# Interface edits in an antibody Fv against ribonuclease VapC

The target is VapC, a bacterial ribonuclease of the kind found in toxin–antitoxin systems. The site comprises two loops and neighbouring helices, with a mixture of hydrophobic, polar and charged side chains.

Target sequence: MIIDTSALIAVLTGEEGSEALVEAIVAERGGIPAPAMVEFVRVASNQRFGLRAEAEDMLAKFERRGCATLAFTHDHARIANEAEPLYGSGNGNGGPLNLLDLMVYAVARERGEPLLCTGKDFAVTDIALHKASRPW

Starting Fv: VH: EVQLVESGAEVKKPGSSVKVSCKASGGTLSSKFISWVRQAPGQGLEWMGRINPSRGVTRYAQKFQGRVTITADESTSTAYMELSSLRSEDTAVYYCARIDVGYSDDSKEYWGQGTTVTVSS VL: QSALTQPASVSGSLGQSVTISCTGTSSDVEDLVNPSWYQQHPGKAPNLMIYDNKRQSGVSNRFSGSKSGNTASLTISGLQAEDEADYYCSSHLGASKKVFGGGTKLTVL

In silico complex, binder last:
């Protein structure tokens, strides 16, 4: 199971259904791609959230519970670049995935693991979503 | 439909405290920010502070720092604002607002009807 | 001095357009962060119309927001009688705090 930034934000803010996200993370010892960790802390630091310290504490707790931190590799870069014309939002492609989403996509695609996420963006791609995801 | 119902109007003496409640019906406080905004008679809106109930994180306007305390009880879907050391200039309508934020969500706000607090001797 | 400056009043005729400005006036608000616009009718709670230049659900497309530097603008086209109200801008301050402008009374002639 690969954990996207959107799921981490849902847990951080206590969104409806976030309890199921936490249960999946604890039960399956999911992996967090390094780019998603960077995005999560940056988004939590935005003035509308103001939860940077809580975000850093949450990551530390998940690491203590056995969640892996997953490197972004050269092979992931190739996969992300191949996916860009199909799903990317940049360069006029009109897809739903921003640059960081493409990186998370690549990690999930390479490992053949379902993605834990919220929102619609990944639902239109070829990767499987974890049953606890909220793709709406 | 989410509705915010605030506690009733209050008349207070200078130097006392007031605690206004804000109850959400038809929804929860999960993944929400609860803000408090006041408006003195004939005056503009003044932001007082906010709370994220799931994390217990508060932020206060500098003007109210040390006099205002914002709390929430998720089990009852109720937020509270307590203002101490009341003065006549604290006479105002006190609004609560639930602010829905998320990674990809539209920003939505729901406002209570307002609570009139009158500070007089 | 308010950290956000709005004109005290603006007026326009039915069917015309008006623009209400909101400008940061202190070192704490040089660039507006997530500028927002609220409409308030007499005796009612404020209603969020625009957040970060995006119209909120259920708000008429006659309302639009824009930002340039430390100035945000609310434009109301095709003025109708029910648009007569007080309008407040807001911006975030550092540490996730927020501030409102002093408000603008719109009169529809």

All structures and binding outcomes described here are computational estimates and remain to be tested by experiment. Numbering is sequential along each chain; binder residues are labelled VH or VL, and unlabelled residues belong to the target. Each mutant is built on and compared with the template, the best design so far.

## VH valine 57 to lysine and VL serine 96 to glycine

VH Val57, in CDR-H2, rests against Leu51 and Glu54. VL Ser96, in CDR-L3, packs against Gln47 and hydrogen-bonds with both its side chain and its backbone. With lysine and glycine in their places, predicted affinity is lower than the template's. The mutant cannot be placed reliably on the target, so contacts offer no explanation, and neither edit can be singled out.

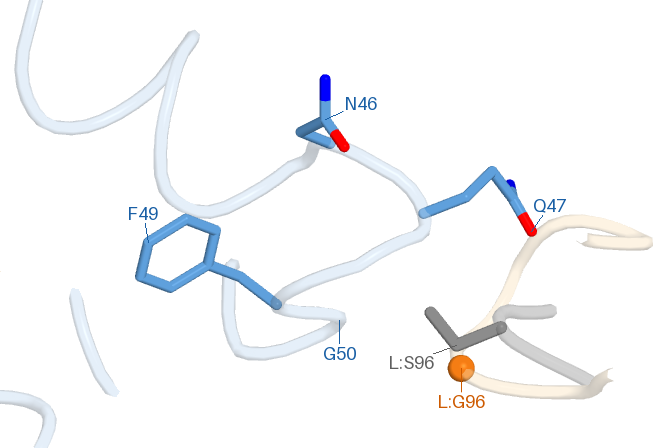
VL serine 96 to glycine, overlaid on the template's pose near Asn46, Gln47, Phe49 and Gly50, with the old residue gray, the new one orange and the target blue. These views use one predicted model apiece and draw its polar contacts as dashes; only those that persist from model to model count as bonds in the text.

## VL serine 96 to threonine

This edit adds a methyl group to the serine that bonds with Gln47. Under it, predicted affinity goes down. The modelled binding geometry is uncertain, but retaining a hydroxyl is apparently not enough.

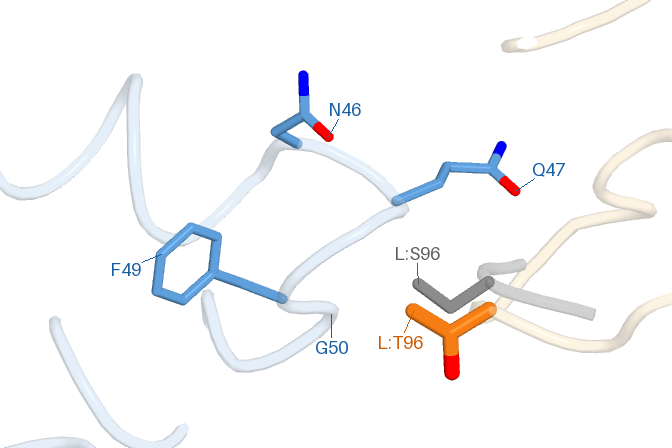
VL serine 96 to threonine, with Asn46, Gln47, Phe49 and Gly50.

## VH asparagine 52 to leucine and VH valine 101 to glutamine

VH Asn52, in CDR-H2, only grazes Thr13, and VH Val101, in CDR-H3, has no persistent target contact. The binder bearing both edits is predicted to engage the target more tightly and becomes the template.

VH Leu52 packs against Leu51, while VH Gln101 lies against Arg48 and hydrogen-bonds to it. Pairing two leucines may bury hydrophobic surface, and glutamine offers reach and polarity that valine lacks. Either edit, or both, could account for the gain.

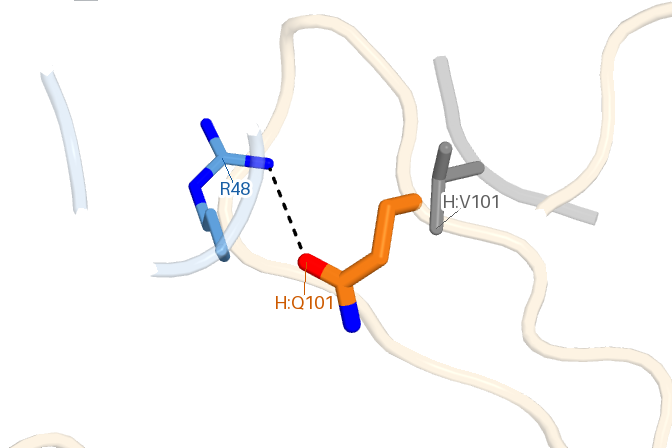
VH valine 101 to glutamine, with Arg48.

## VL histidine 92 to tyrosine

VL His92, in CDR-L3, lies against Gln47. The binder bearing tyrosine is expected to stick better than the template, and the edit is carried forward. VL Tyr92 contacts both Gln47 and Arg48. The larger ring's wider coverage probably outweighs the loss of a hydrogen bond from VL Ser96 to the Gly50 backbone.

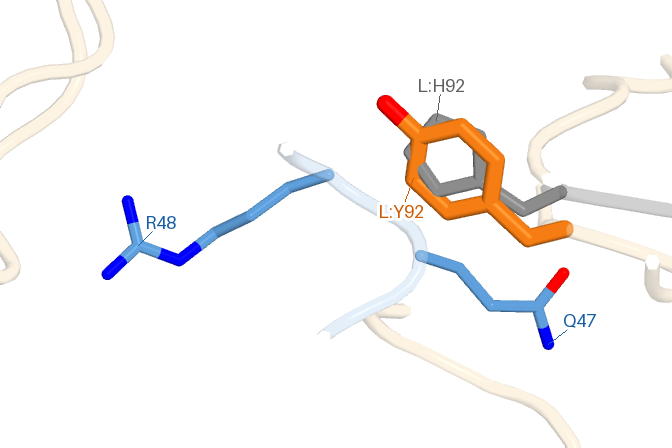
VL histidine 92 to tyrosine, with Gln47 and Arg48.

## VH arginine 55 to serine

VH Arg55, in CDR-H2, hydrogen-bonds to the Leu12 backbone and packs against Leu12 and Glu54. For the serine mutant, computed affinity is lower than the template's, so arginine stays. VH Ser55 makes no lasting target contact, and several contacts shift elsewhere. Serine is probably too short to reach the helices, and it removes a positive charge beside acidic Glu54.

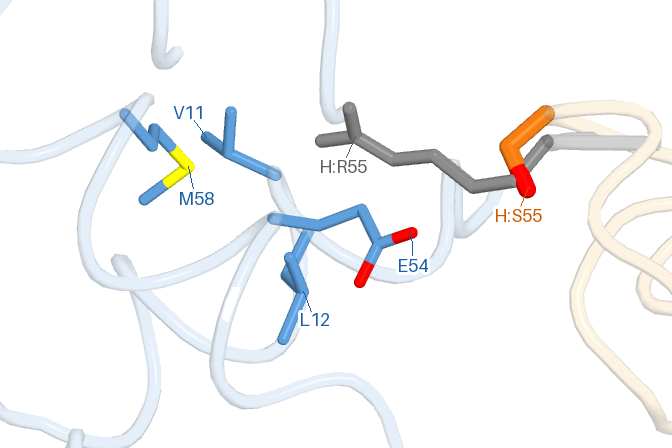
VH arginine 55 to serine, with Val11, Leu12, Glu54 and Met58.

## VH glutamine 101 to tyrosine and VL serine 96 to tyrosine

In this template, VH Gln101 rests on Arg48 and Phe49, and VL Ser96 bonds with Gln47. With both changed to tyrosine, predicted affinity goes down, and neither edit is kept.

VH Tyr101 touches only Arg48. VL Tyr96 spreads over Asn46, Gln47 and Gly50 but gives up the bond to the Gln47 backbone, and VL Gly94 loses its bond to Gln47. Added bulk may disturb these hydrogen bonds, although the two edits' effects cannot be separated.

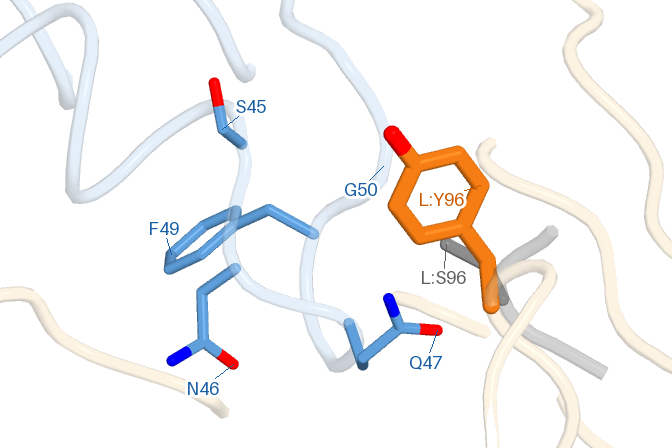
VL serine 96 to tyrosine, with Ser45, Asn46, Gln47, Phe49 and Gly50.

## VH serine 31 to glycine

VH Ser31, in CDR-H1, sits against Glu15. The binder bearing glycine is modelled as engaging the target more tightly and becomes the template. VH Gly31 forms a backbone-to-backbone hydrogen bond with Gly14, and VH Arg50 gains a bond to the Gln47 backbone. Glycine's small size and conformational freedom may let the two main chains approach.

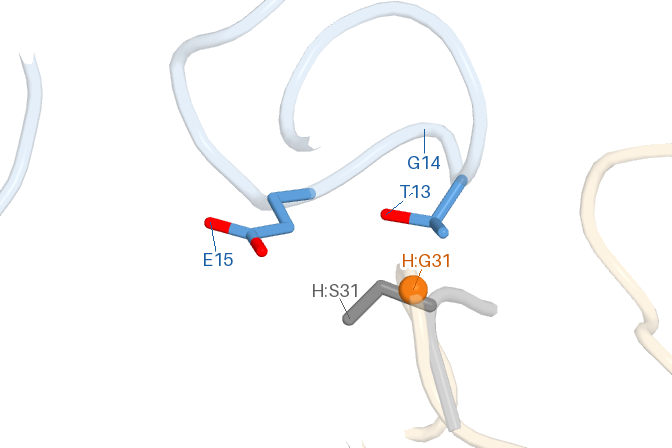
VH serine 31 to glycine, with Thr13, Gly14 and Glu15.

## VH serine 107 to tyrosine

VH Ser107, in CDR-H3, has no stable contact with the target. The binder bearing tyrosine is predicted to stick better than the template, and the edit is retained. VH Tyr107 has no stable target contact either, so the interface contacts do not explain the gain.

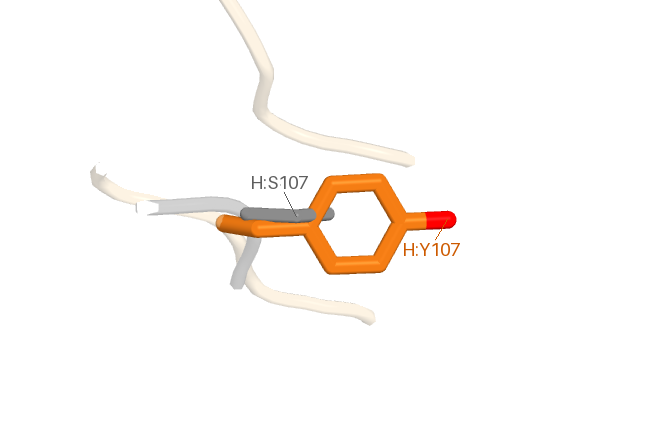
VH serine 107 to tyrosine, with no target residue near enough to draw.

## VH threonine 28 to glycine

VH Thr28, in CDR-H1, just brushes Glu16. For the glycine mutant, predicted affinity is similar to that of the template, which stays unchanged. VH Gly28 makes no sustained contact, suggesting that the original one contributes little.

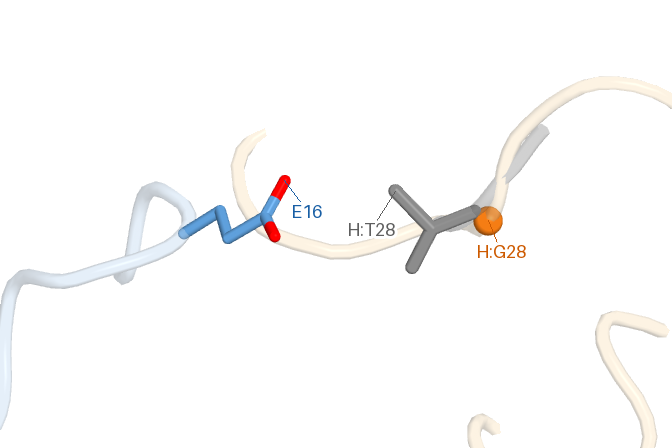
VH threonine 28 to glycine, with Glu16.

## VH tyrosine 103 to lysine

VH Tyr103, in CDR-H3, packs among Thr5, Ser6, Ile9 and Glu39 and hydrogen-bonds to Glu39. Under the change to lysine, predicted affinity goes down sharply, and tyrosine stays.

VH Lys103 forms salt bridges with Asp4, Glu39 and Asp101 and still touches Thr5 and Ser6, but no longer Ile9. VH Arg50 also loses its bond to the Gln47 backbone. The salt bridges probably fail to repay the lost ring packing and the cost of stripping water from charged groups.

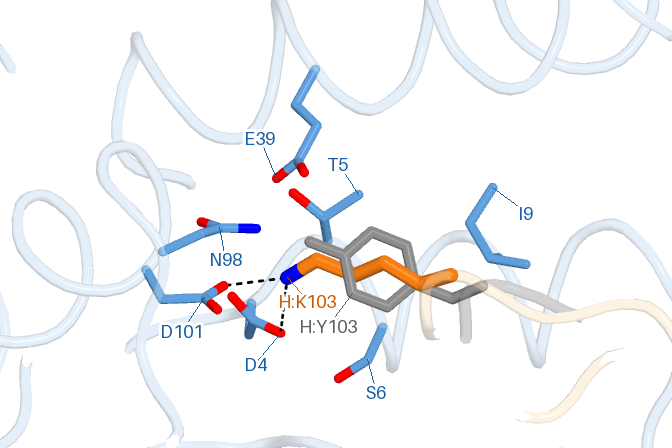
VH tyrosine 103 to lysine, with Asp4, Thr5, Ser6, Ile9, Glu39 and Asp101.

## VH leucine 52 to phenylalanine

VH Leu52 lies against Leu51. The binder bearing phenylalanine is predicted to engage the target far less tightly than the template and is set aside. VH Phe52 touches Thr13 as well as Leu51, but the bond between VH Gly31 and Gly14 disappears. The rigid ring may hold that part of the target away from CDR-H1.

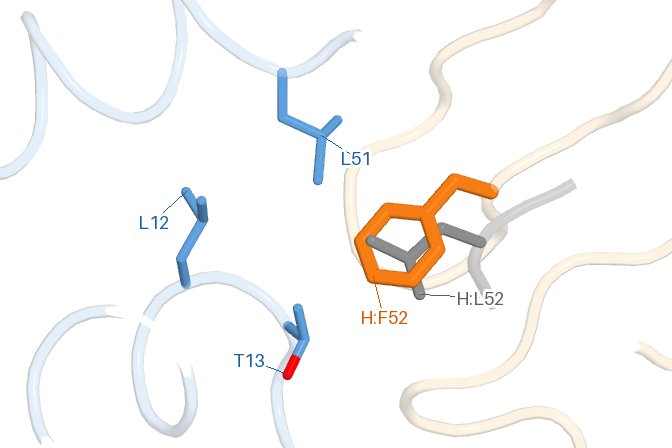
VH leucine 52 to phenylalanine, with Leu12, Thr13 and Leu51.

## VH glutamine 101 to isoleucine and VH tyrosine 103 to proline

VH Gln101 now bonds to the Arg48 backbone while resting on Arg48 and Phe49; VH Tyr103 contacts Thr5, Ser6, Ile9 and Glu39. The binder bearing both edits is expected to stick less well than the template and is not carried forward.

VH Ile101 keeps the packing without the hydrogen bond, VH Pro103 touches only Gly119, and the VH Gly102 backbone loses its bond to Arg48. Both the missing ring and the lost hydrogen bonds plausibly contribute, in unknown proportions.

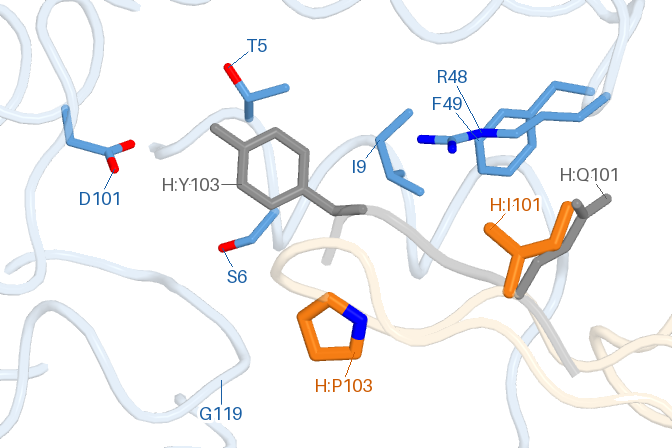
VH glutamine 101 to isoleucine and tyrosine 103 to proline, with Thr5, Ser6, Ile9, Arg48, Phe49 and Gly119.

## VH serine 54 to threonine

VH Ser54, in CDR-H2, hydrogen-bonds to the Thr13 backbone. For the threonine mutant, computed affinity is similar to the template's, and serine stays. VH Thr54 preserves the bond and also touches Gly14, so the extra methyl seems tolerated without clear benefit.

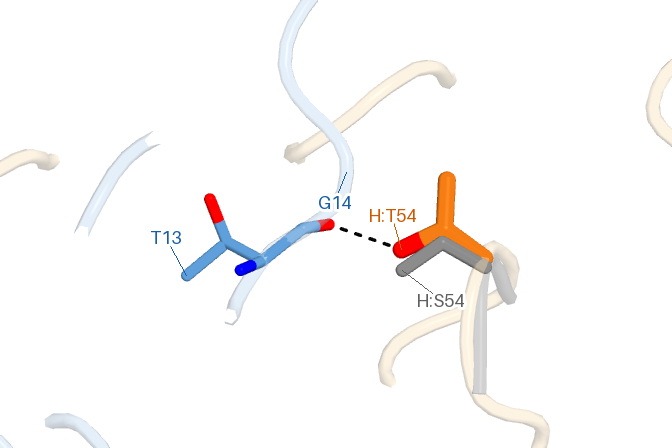
VH serine 54 to threonine, with Thr13 and Gly14.

## VH glutamine 101 to isoleucine and VL tyrosine 92 to aspartate

VH Gln101 packs against Arg48 and Phe49 and bonds to the Arg48 backbone, while VL Tyr92 covers Gln47 and Arg48. Under these two edits, predicted affinity goes down, and the template stands.

VH Ile101 again packs without hydrogen bonding, and VL Asp92 reaches only Gln47. VH Arg50, VH Gly102 and VL Gly94 each lose a bond to this target loop, while VL Asn34 and VL Ser96 gain bonds to Asn46 and Gln47, respectively. Reduced contact around Arg48 is a plausible cause, but neither edit is tested alone.

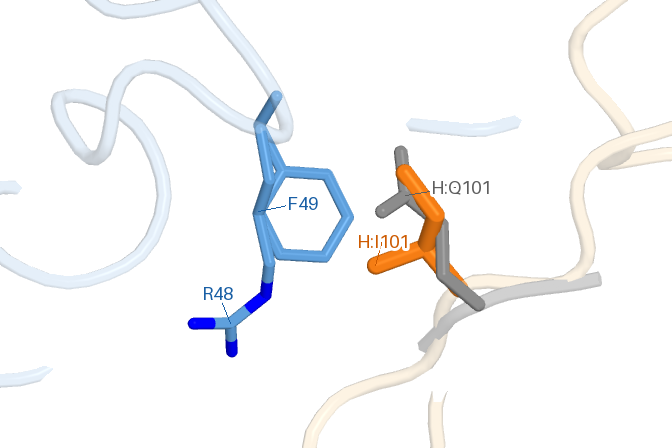
VH glutamine 101 to isoleucine, with Arg48 and Phe49.

## VL serine 96 to methionine

VL Ser96 lies against Gln47 and bonds with its side chain and backbone. The binder bearing methionine is predicted to engage the target far less tightly than the template, so serine remains.

VL Met96 packs against Gln47 and Gly50 and keeps the bond made by its own backbone. However, the bond to the Gln47 backbone is gone, as is that between VL Ala95 and Gln47. A long side chain without a hydroxyl probably disrupts this closely fitted polar network.

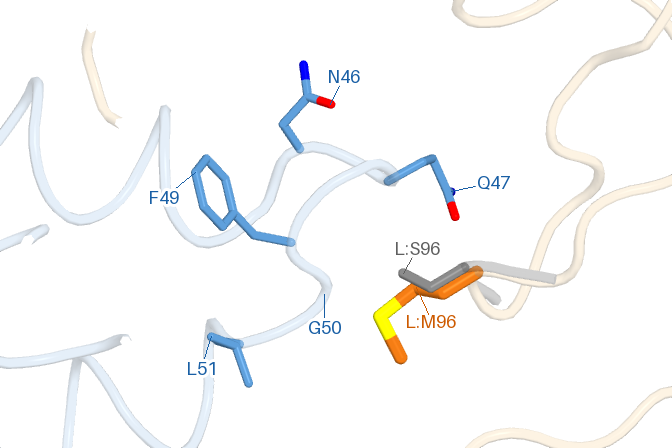
VL serine 96 to methionine, with Asn46, Gln47, Phe49, Gly50 and Leu51.

## The resulting design and what VapC favors

The best design of the series carries VH serine 31 to glycine, asparagine 52 to leucine, valine 101 to glutamine and serine 107 to tyrosine, together with VL histidine 92 to tyrosine. It is predicted to bind far better than the starting Fv, and its interface is modelled with confidence.

Final Fv: VH: EVQLVESGAEVKKPGSSVKVSCKASGGTLSGKFISWVRQAPGQGLEWMGRILPSRGVTRYAQKFQGRVTITADESTSTAYMELSSLRSEDTAVYYCARIDQGYSDDYKEYWGQGTTVTVSS VL: QSALTQPASVSGSLGQSVTISCTGTSSDVEDLVNPSWYQQHPGKAPNLMIYDNKRQSGVSNRFSGSKSGNTASLTISGLQAEDEADYYCSSYLGASKKVFGGGTKLTVL

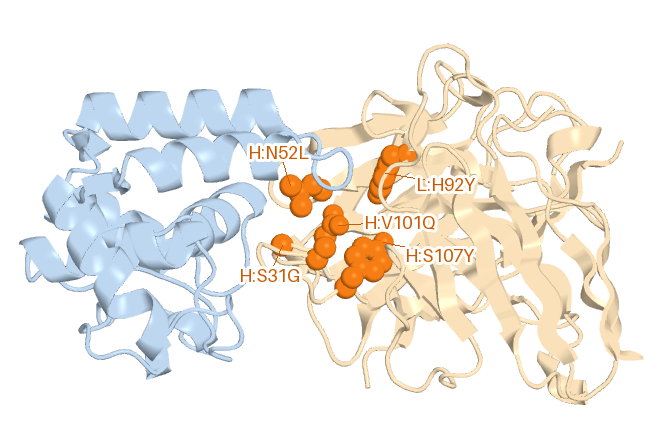
The final complex, with the target pale blue, the binder pale orange and side chains that differ from the start as orange spheres.

The predictions favor a binder that surrounds the target loop from Gln47 to Gly50 with hydrogen bonds. VH Arg50, VH Arg59, VH Gln101 and VL Ser96 bond to its backbone, while the main chains of VH Gly102 and VL residues 94 to 96 bond to Arg48 and Gln47, respectively. Aromatic rings add cover, VH Phe33 on Phe49 and VL Tyr92 on Gln47 and Arg48.

Around the helices, the models favor a ring with a hydroxyl at VH 103, a medium-sized aliphatic residue at VH 52 and a long, basic one at VH 55. Near Thr13 and Gly14, they favor glycine at VH 31 and accept serine or threonine at VH 54. Tyrosine is also preferred at VH 107, for reasons the contacts do not show.

The predictions argue against lysine at VH 103, phenylalanine at VH 52, serine at VH 55 and replacement of VL Ser96. On this surface, extra packing or salt bridges appear to be a poor trade when they displace existing hydrogen bonds.